A nanobody against a Clostridium DUF2004 protein

The surface this nanobody covers on its target, a DUF2004 domain-containing protein from Clostridium, is made up of a beta strand, the loop that follows it, and nearby helices, one of them at the C terminus. Acidic side chains lie among hydrophobic ones.

Target sequence: MDNKKIINFLEECDLEDVKDKSFDKSKSIFNFTYYFDDLELESASEYANDECEEEKQSESWYYDYLLPYLTDFAMDNAEDVINDCSEEMDLNYELICYEPSEDNFEHINFLVIFSKEEIENVDDIVFSVQ

Starting nanobody: QVQLVESGGGVVQPGRSLRLSCAASGFTISGYYMGWYRQAPGKQRELVASISADGTSTNYADSVKGRFTISRDNSKNTMYLQMNSLKPEDTAVYYCATYNIYGSQNFLILHWGQGTQVTVSS

This is the structural model for those sequences.
Amino acid sequence: MDNKKIINFLEECDLEDVKDKSFDKSKSIFNFTYYFDDLELESASEYANDECEEEKQSESWYYDYLLPYLTDFAMDNAEDVINDCSEEMDLNYELICYEPSEDNFEHINFLVIFSKEEIENVDDIVFSVQ
Amino acid sequence: QVQLVESGGGVVQPGRSLRLSCAASGFTISGYYMGWYRQAPGKQRELVASISADGTSTNYADSVKGRFTISRDNSKNTMYLQMNSLKPEDTAVYYCATYNIYGSQNFLILHWGQGTQVTVSS
Repeated sequence: MDNKKIINFLEECDLEDVKDKSFDKSKSIFNFTYYFDDLELESASEYANDECEEEKQSESWYYDYLLPYLTDFAMDNAEDVINDCSEEMDLNYELICYEPSEDNFEHINFLVIFSKEEIENVDDIVFSVQ
Repeated sequence: QVQLVESGGGVVQPGRSLRLSCAASGFTISGYYMGWYRQAPGKQRELVASISADGTSTNYADSVKGRFTISRDNSKNTMYLQMNSLKPEDTAVYYCATYNIYGSQNFLILHWGQGTQVTVSS
């Protein structure tokens, strides 16, 4: 497994703050961040305004509409990059999205696990690298 | 809204015991993996102990095995760390954390407490 090659791929595809969390040679594990631009944040706000029957910036506005929109958007974009990386390098992957909060949603953090083998015990791996 | 609050830290002499508590509010701990991490000044944060969501699996750092016991009481929405035979090297800020992975293992909800100081000195 070539961790430097994976890091270069992710960084060239605009995934930021890539940090190697690997603890053995059988798996390559990274944290990285997707940052929203102003248009993406505005689109999420417009979606939440249109869909939420509660007040703007209420708990429902954030947790039922804004934050799910942002996480789905970031997950879709990040997974496109991860899937391309996995195909180029012939790897299996698990991609995990950290949930944002109403106080911190201008970026989404991720954890990705790559392996040549099927990835088992995902919970234990996630716990080990926090 | 969502909050983890550690308590039970303090200053104790070597060989004594402390019990840390981590009380959750704004969510229920059922379904969450939980753990204790610690960070001493100038050192990296390290895992101390972890407990699975159903309480059937526990793990301990080698430095604390046999001395520390992690447990959970879901009816009180609280996790505990019993720390026996404390040593000066156990001095650190102790943090509780909870996490759950849902949506077929694609989404991680992670909560951290603010930490409680444990100081072991004569």

All structures and effects on binding described here are computed by a structure prediction model, not measured in a laboratory. Numbering runs sequentially along each chain and follows no antibody scheme.

In the starting design, the binder's CDR3 pairs its backbone with the target's at C97 and E99, while binder residues Y37, L47, S50 and Y99 gather around the target's helical F127. Each candidate makes one swap in the working design, meaning the best design so far.

1. The candidate swaps I to P at position 109, in CDR3. By the model's reckoning, it is a far weaker binder than the starting design, which stays in place. Isoleucine rests against the target's E99, whereas the proline variant cannot be placed reliably on the target. Proline restricts the backbone and may distort the strand pairing next door.

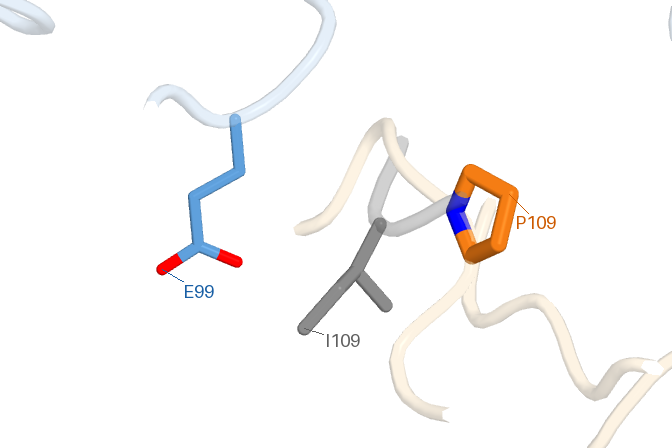
The I to P swap at position 109 beside the target's E99, with the old side chain gray, the new one orange and the target blue. Throughout, dashed lines are the polar contacts of just the one model drawn; only those that persist from model to model count as bonds in the text.

2. With I to N at position 109, the nanobody is predicted to bind more avidly than the starting design. Asparagine keeps the contact with the target's E99 and adds a hydrogen bond to it, and the binder's Y33 now meets the target's F127. An amide plausibly suits a neighboring carboxylate better than a hydrocarbon does. This becomes the working design.

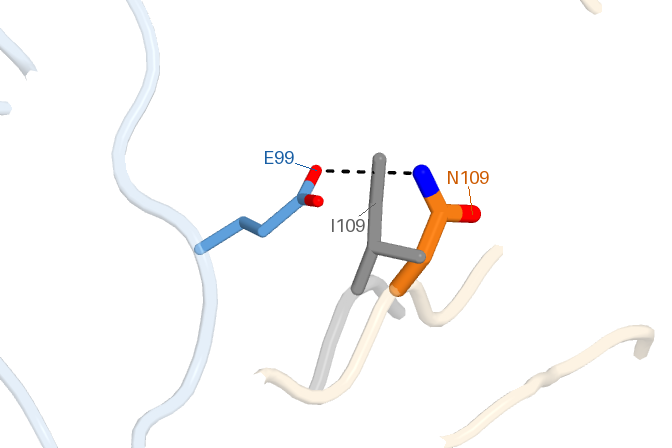
The I to N swap at position 109, with the target's E99.

3. Swapping N to S at position 109 is predicted to be neutral for binding. Serine also hydrogen-bonds to the target's E99, though it no longer lies against it, and the binder's Y99 gains contact with the target's Q130. A small hydroxyl seems an adequate substitute for the amide, but without a gain N109 stays.

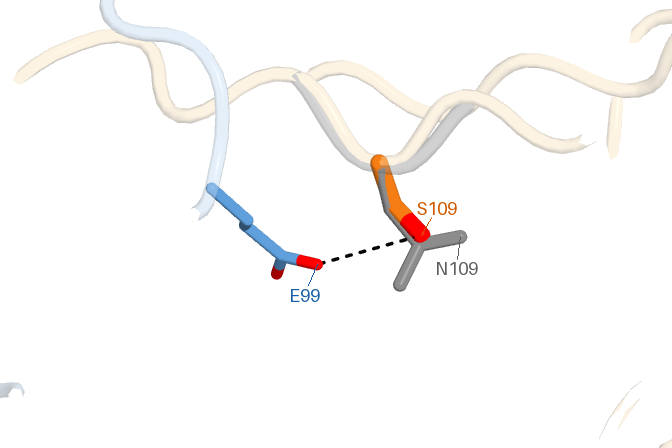
The N to S swap at position 109, with the target's E99.

4. From what the model says, L to K at position 108, in CDR3, likely diminishes binding greatly. Leucine nestles among the target's I96, Y98 and V126 while its backbone pairs with C97 and E99. With lysine, the model finds no trustworthy arrangement of the complex, probably because a charge is costly to bury in this hydrophobic patch. L108 is kept.

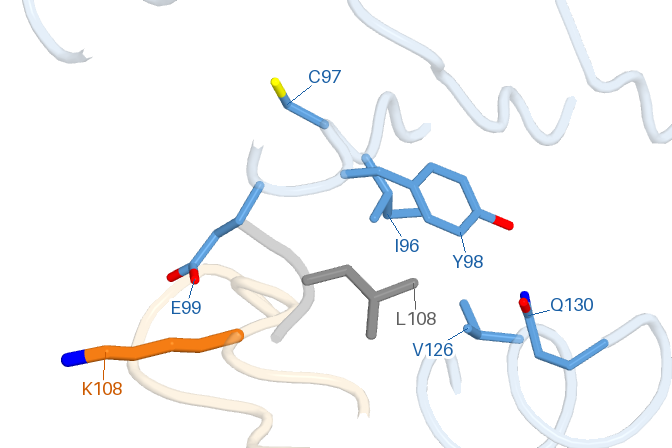
The L to K swap at position 108, laid onto the earlier design's pose, with the target's I96 to E99, V126 and Q130.

5. With Q to R at position 105, in CDR3, the binder is expected to hold the target more firmly. Glutamine leans on the target's M75. Arginine preserves that contact and forms salt bridges with D72 and D76 on the same helix, while the binder's Y99 settles against the target's D123. Charge complementarity is the likely source of the gain, and R105 joins N109 in the working design.

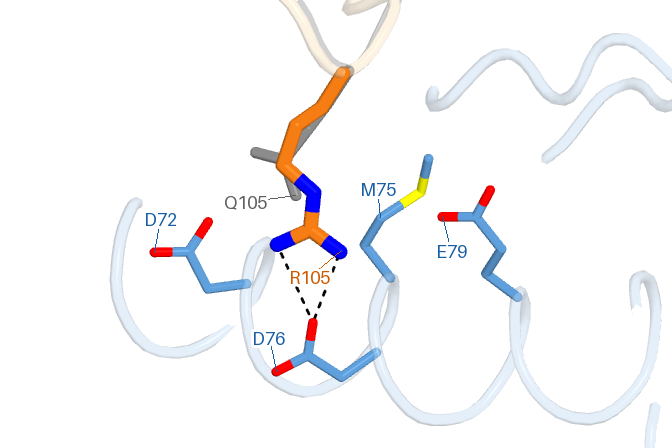
The Q to R swap at position 105, with the target's D72, M75, D76 and E79.

6. Made in the working design, N to Y at position 109 does not appreciably alter predicted binding. Asparagine by now touches the target's E99 without the earlier hydrogen bond, and tyrosine does likewise. The binder's R105 adds a salt bridge to the target's E79, to no evident benefit. Position 109 appears to accept polar side chains of quite different sizes, and N109 remains.

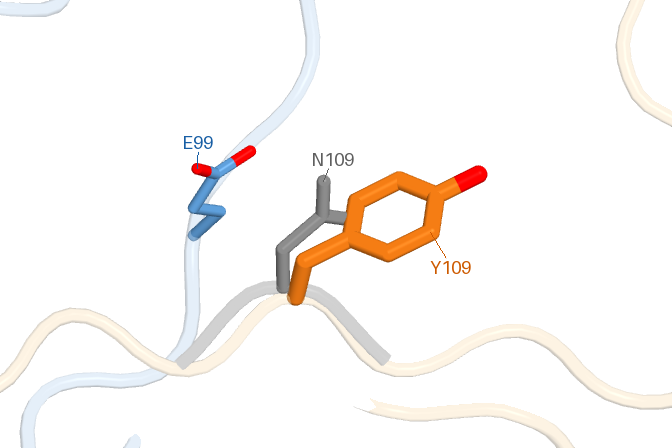
The N to Y swap at position 109, with the target's E99.

7. The candidate swaps M to V at position 34, in CDR1. By the model's reckoning, it is about as good a binder as the working design. Methionine only grazes the target's F127, and valine makes no consistent contact. The binder's Y99 loses its hold on the target's D123 and meets Q130 instead. Position 34 seems peripheral to recognition, and M34 stays.

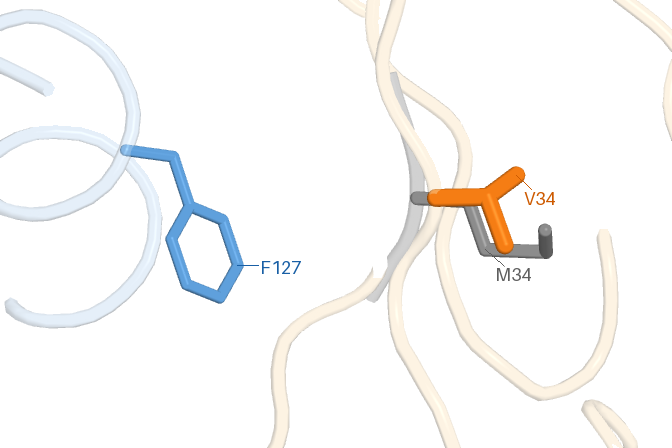
The M to V swap at position 34, with the target's F127.

8. The variant with L to N at position 108 is expected to bind far less avidly than the working design. Leucine's fit against the target's I96, Y98 and V126 gives way to a complex the model cannot settle. Asparagine is uncharged and close to leucine in size, which suggests that this site needs hydrophobicity as well as an absence of charge. The swap is dropped.

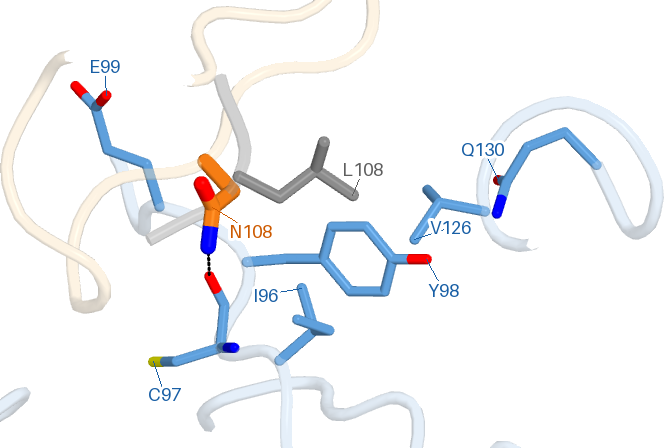
The L to N swap at position 108, with the target's I96 to E99, V126 and Q130.

9. Swapping G to S at position 35, in CDR1, is computed to be unfavorable for binding. Glycine scarcely reaches the target's F127. Serine meets the ring directly, but the binder's Y37 and L47 no longer lie against it, and its W112 parts from the target's Q130. Glycine apparently leaves room for F127 to sit against the framework, and it is retained.

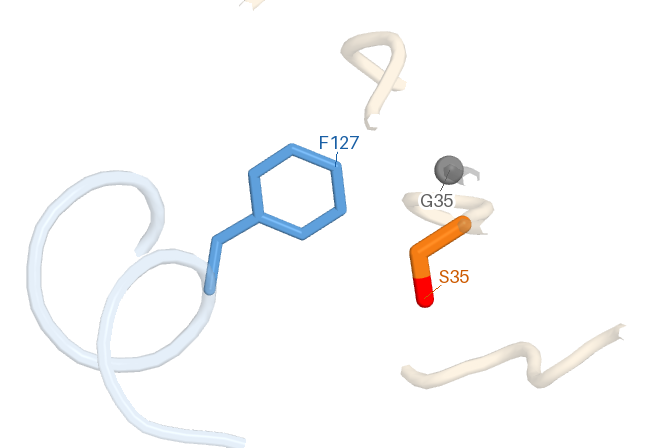
The G to S swap at position 35, with the target's F127.

10. According to the model, Y to K at position 99, in CDR3, likely diminishes binding sharply. Tyrosine lies against the target's D123, V126 and F127 and hydrogen-bonds to the backbone of D123. The lysine variant has no dependable binding geometry, perhaps because its charge would sit against the hydrophobic face of the helix. The working design is unchanged.

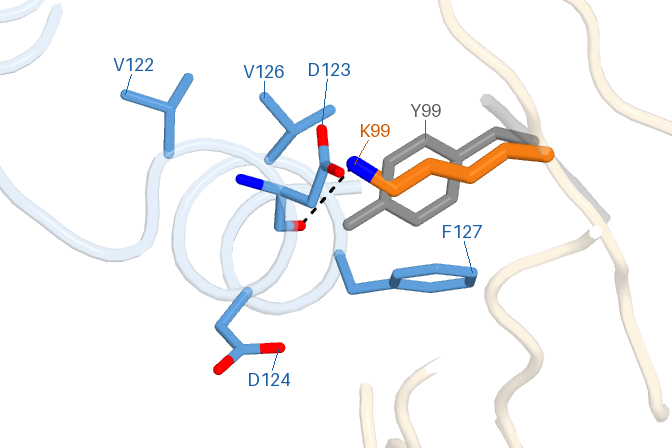
The Y to K swap at position 99, with the target's V122, D123, D124, V126 and F127.

11. With L to I at position 108, the binder is predicted to hold the target less firmly. Isoleucine preserves the backbone pairing and the contacts with the target's I96 and Y98, but misses V126. The binder's R105 also trades the target's D72 for E79. Branching closer to the backbone seems to fill the site less well, so shape probably matters alongside hydrophobicity. Leucine stays.

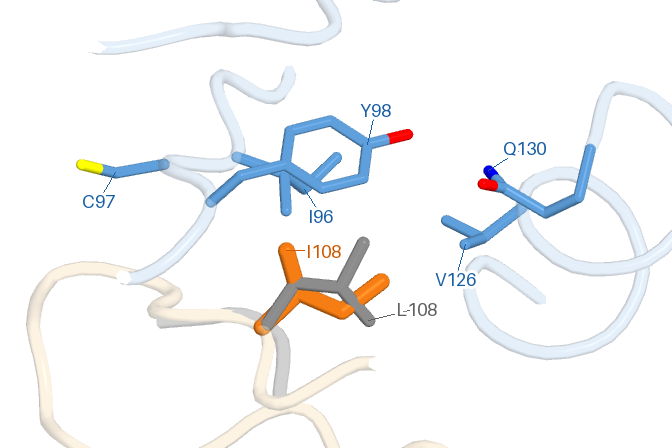
The L to I swap at position 108, with the target's I96, C97, Y98, V126 and Q130.

12. Introduced into the working design, R to F at position 105 impairs modelled binding. The salt bridges to the target's D72 and D76 and the contact with M75 disappear, and the ring lies against V122 instead. The binder's N106 also loses a hydrogen bond to the backbone of the target's L95. A hydrophobic contact apparently cannot replace the charge pairing, and R105 is kept.

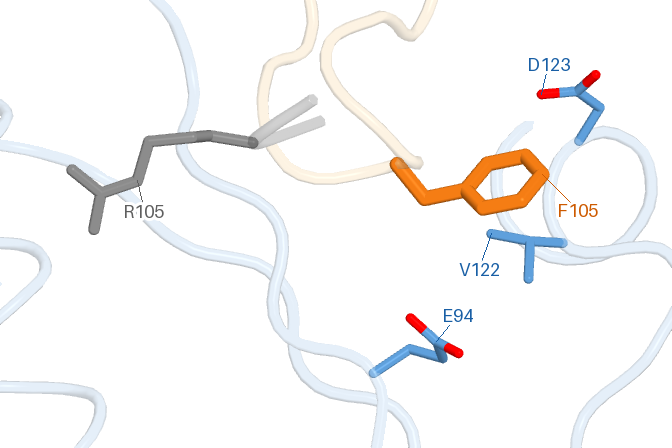
The R to F swap at position 105, with the old binder laid onto the new pose and the target's E94, V122 and D123.

13. The candidate swaps G to R at position 35. By the model's reckoning, it is a far weaker binder than the working design. Arginine, like glycine, only brushes the target's F127, yet the binder's L47 loses that ring, and its Y37 and W112 lose the target's Q130. As with serine, added bulk probably displaces the target's C terminus from the framework, and the charge may add to the cost. G35 remains.

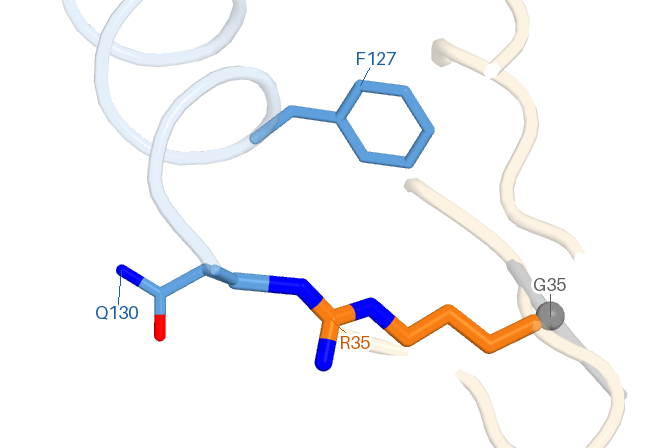
The G to R swap at position 35, with the old binder laid onto the new pose and the target's F127 and Q130.

14. With Y to V at position 99, the nanobody is predicted to bind far more avidly than the working design. Valine gives up tyrosine's contacts with the target's D123 and V126, keeping only F127, and the binder's N109 leaves the target's E99. In return, the binder's A97 reaches F127, and its Y37 and R45 hydrogen-bond to the backbone of the target's Q130. A smaller, nonpolar side chain may let the end of the helix seat more closely against the framework. V99 is carried forward.

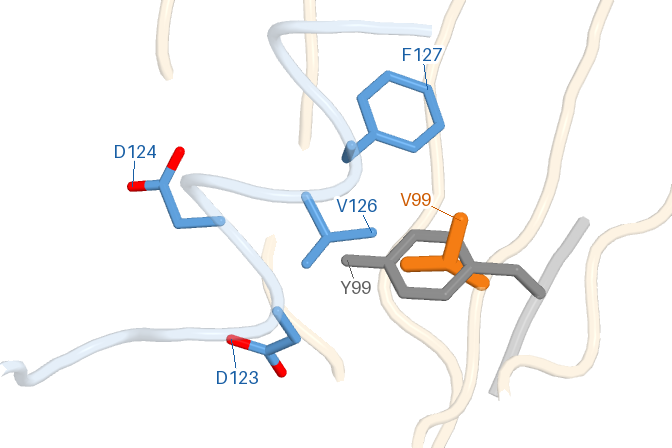
The Y to V swap at position 99, with the target's D123, D124, V126 and F127.

15. Swapping M to A at position 34 is predicted to be neutral for binding. Both side chains make only glancing contact with the target's F127, and nothing changes elsewhere in the interface. As with valine, the position seems to contribute little, and M34 is retained.

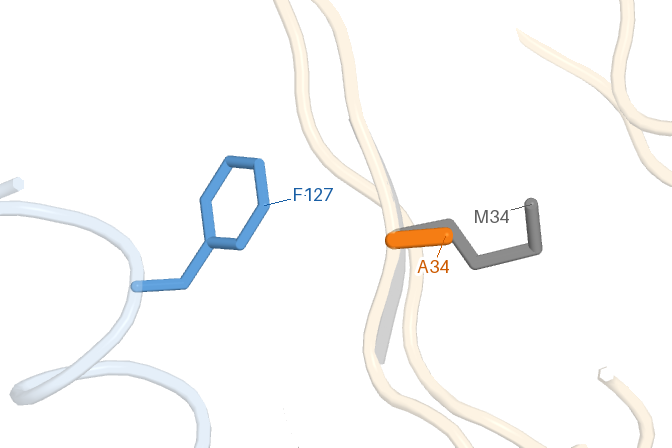
The M to A swap at position 34, with the target's F127.

The best design overall is candidate 14, which combines I to N at position 109, Q to R at position 105 and Y to V at position 99. It is predicted to bind far better than the start, and its interface is modelled with confidence.

Final nanobody: QVQLVESGGGVVQPGRSLRLSCAASGFTISGYYMGWYRQAPGKQRELVASISADGTSTNYADSVKGRFTISRDNSKNTMYLQMNSLKPEDTAVYYCATVNIYGSRNFLNLHWGQGTQVTVSS

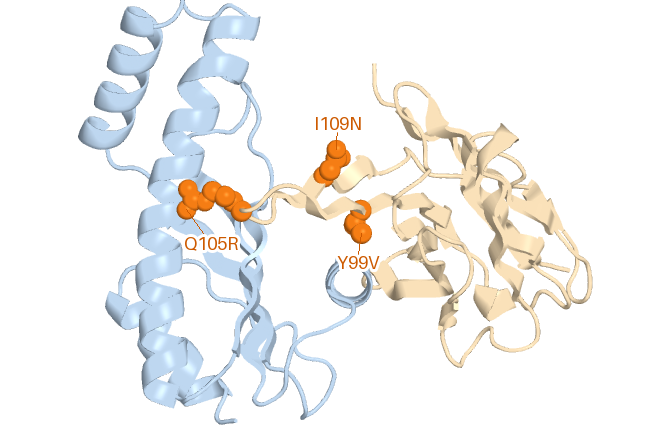
The whole final complex, with the target pale blue, the binder pale orange and the side chains that differ from the start as orange spheres.

The predictions favor a binder that engages the target's strand, its C-terminal helix and its acidic helix together. Along the strand, CDR3 pairs its backbone with the target's C97, and leucine at binder position 108 spans the target's I96, Y98 and V126. Isoleucine serves less well there, and lysine and asparagine far less.

Around the target's F127 and Q130, they favor a roomy, largely hydrophobic cradle that includes the binder's Y33, Y37, L47, A97 and W112, with glycine at position 35 and a compact nonpolar valine at position 99. Facing the target's D72 and D76, they favor a positive arginine at binder position 105 over glutamine or phenylalanine.

Binder position 109 does best with a polar residue, whether asparagine, serine or tyrosine, and position 34 tolerates valine and alanine. The predictions argue against proline at 109, added bulk at 35, lysine at 99 and polarity at 108.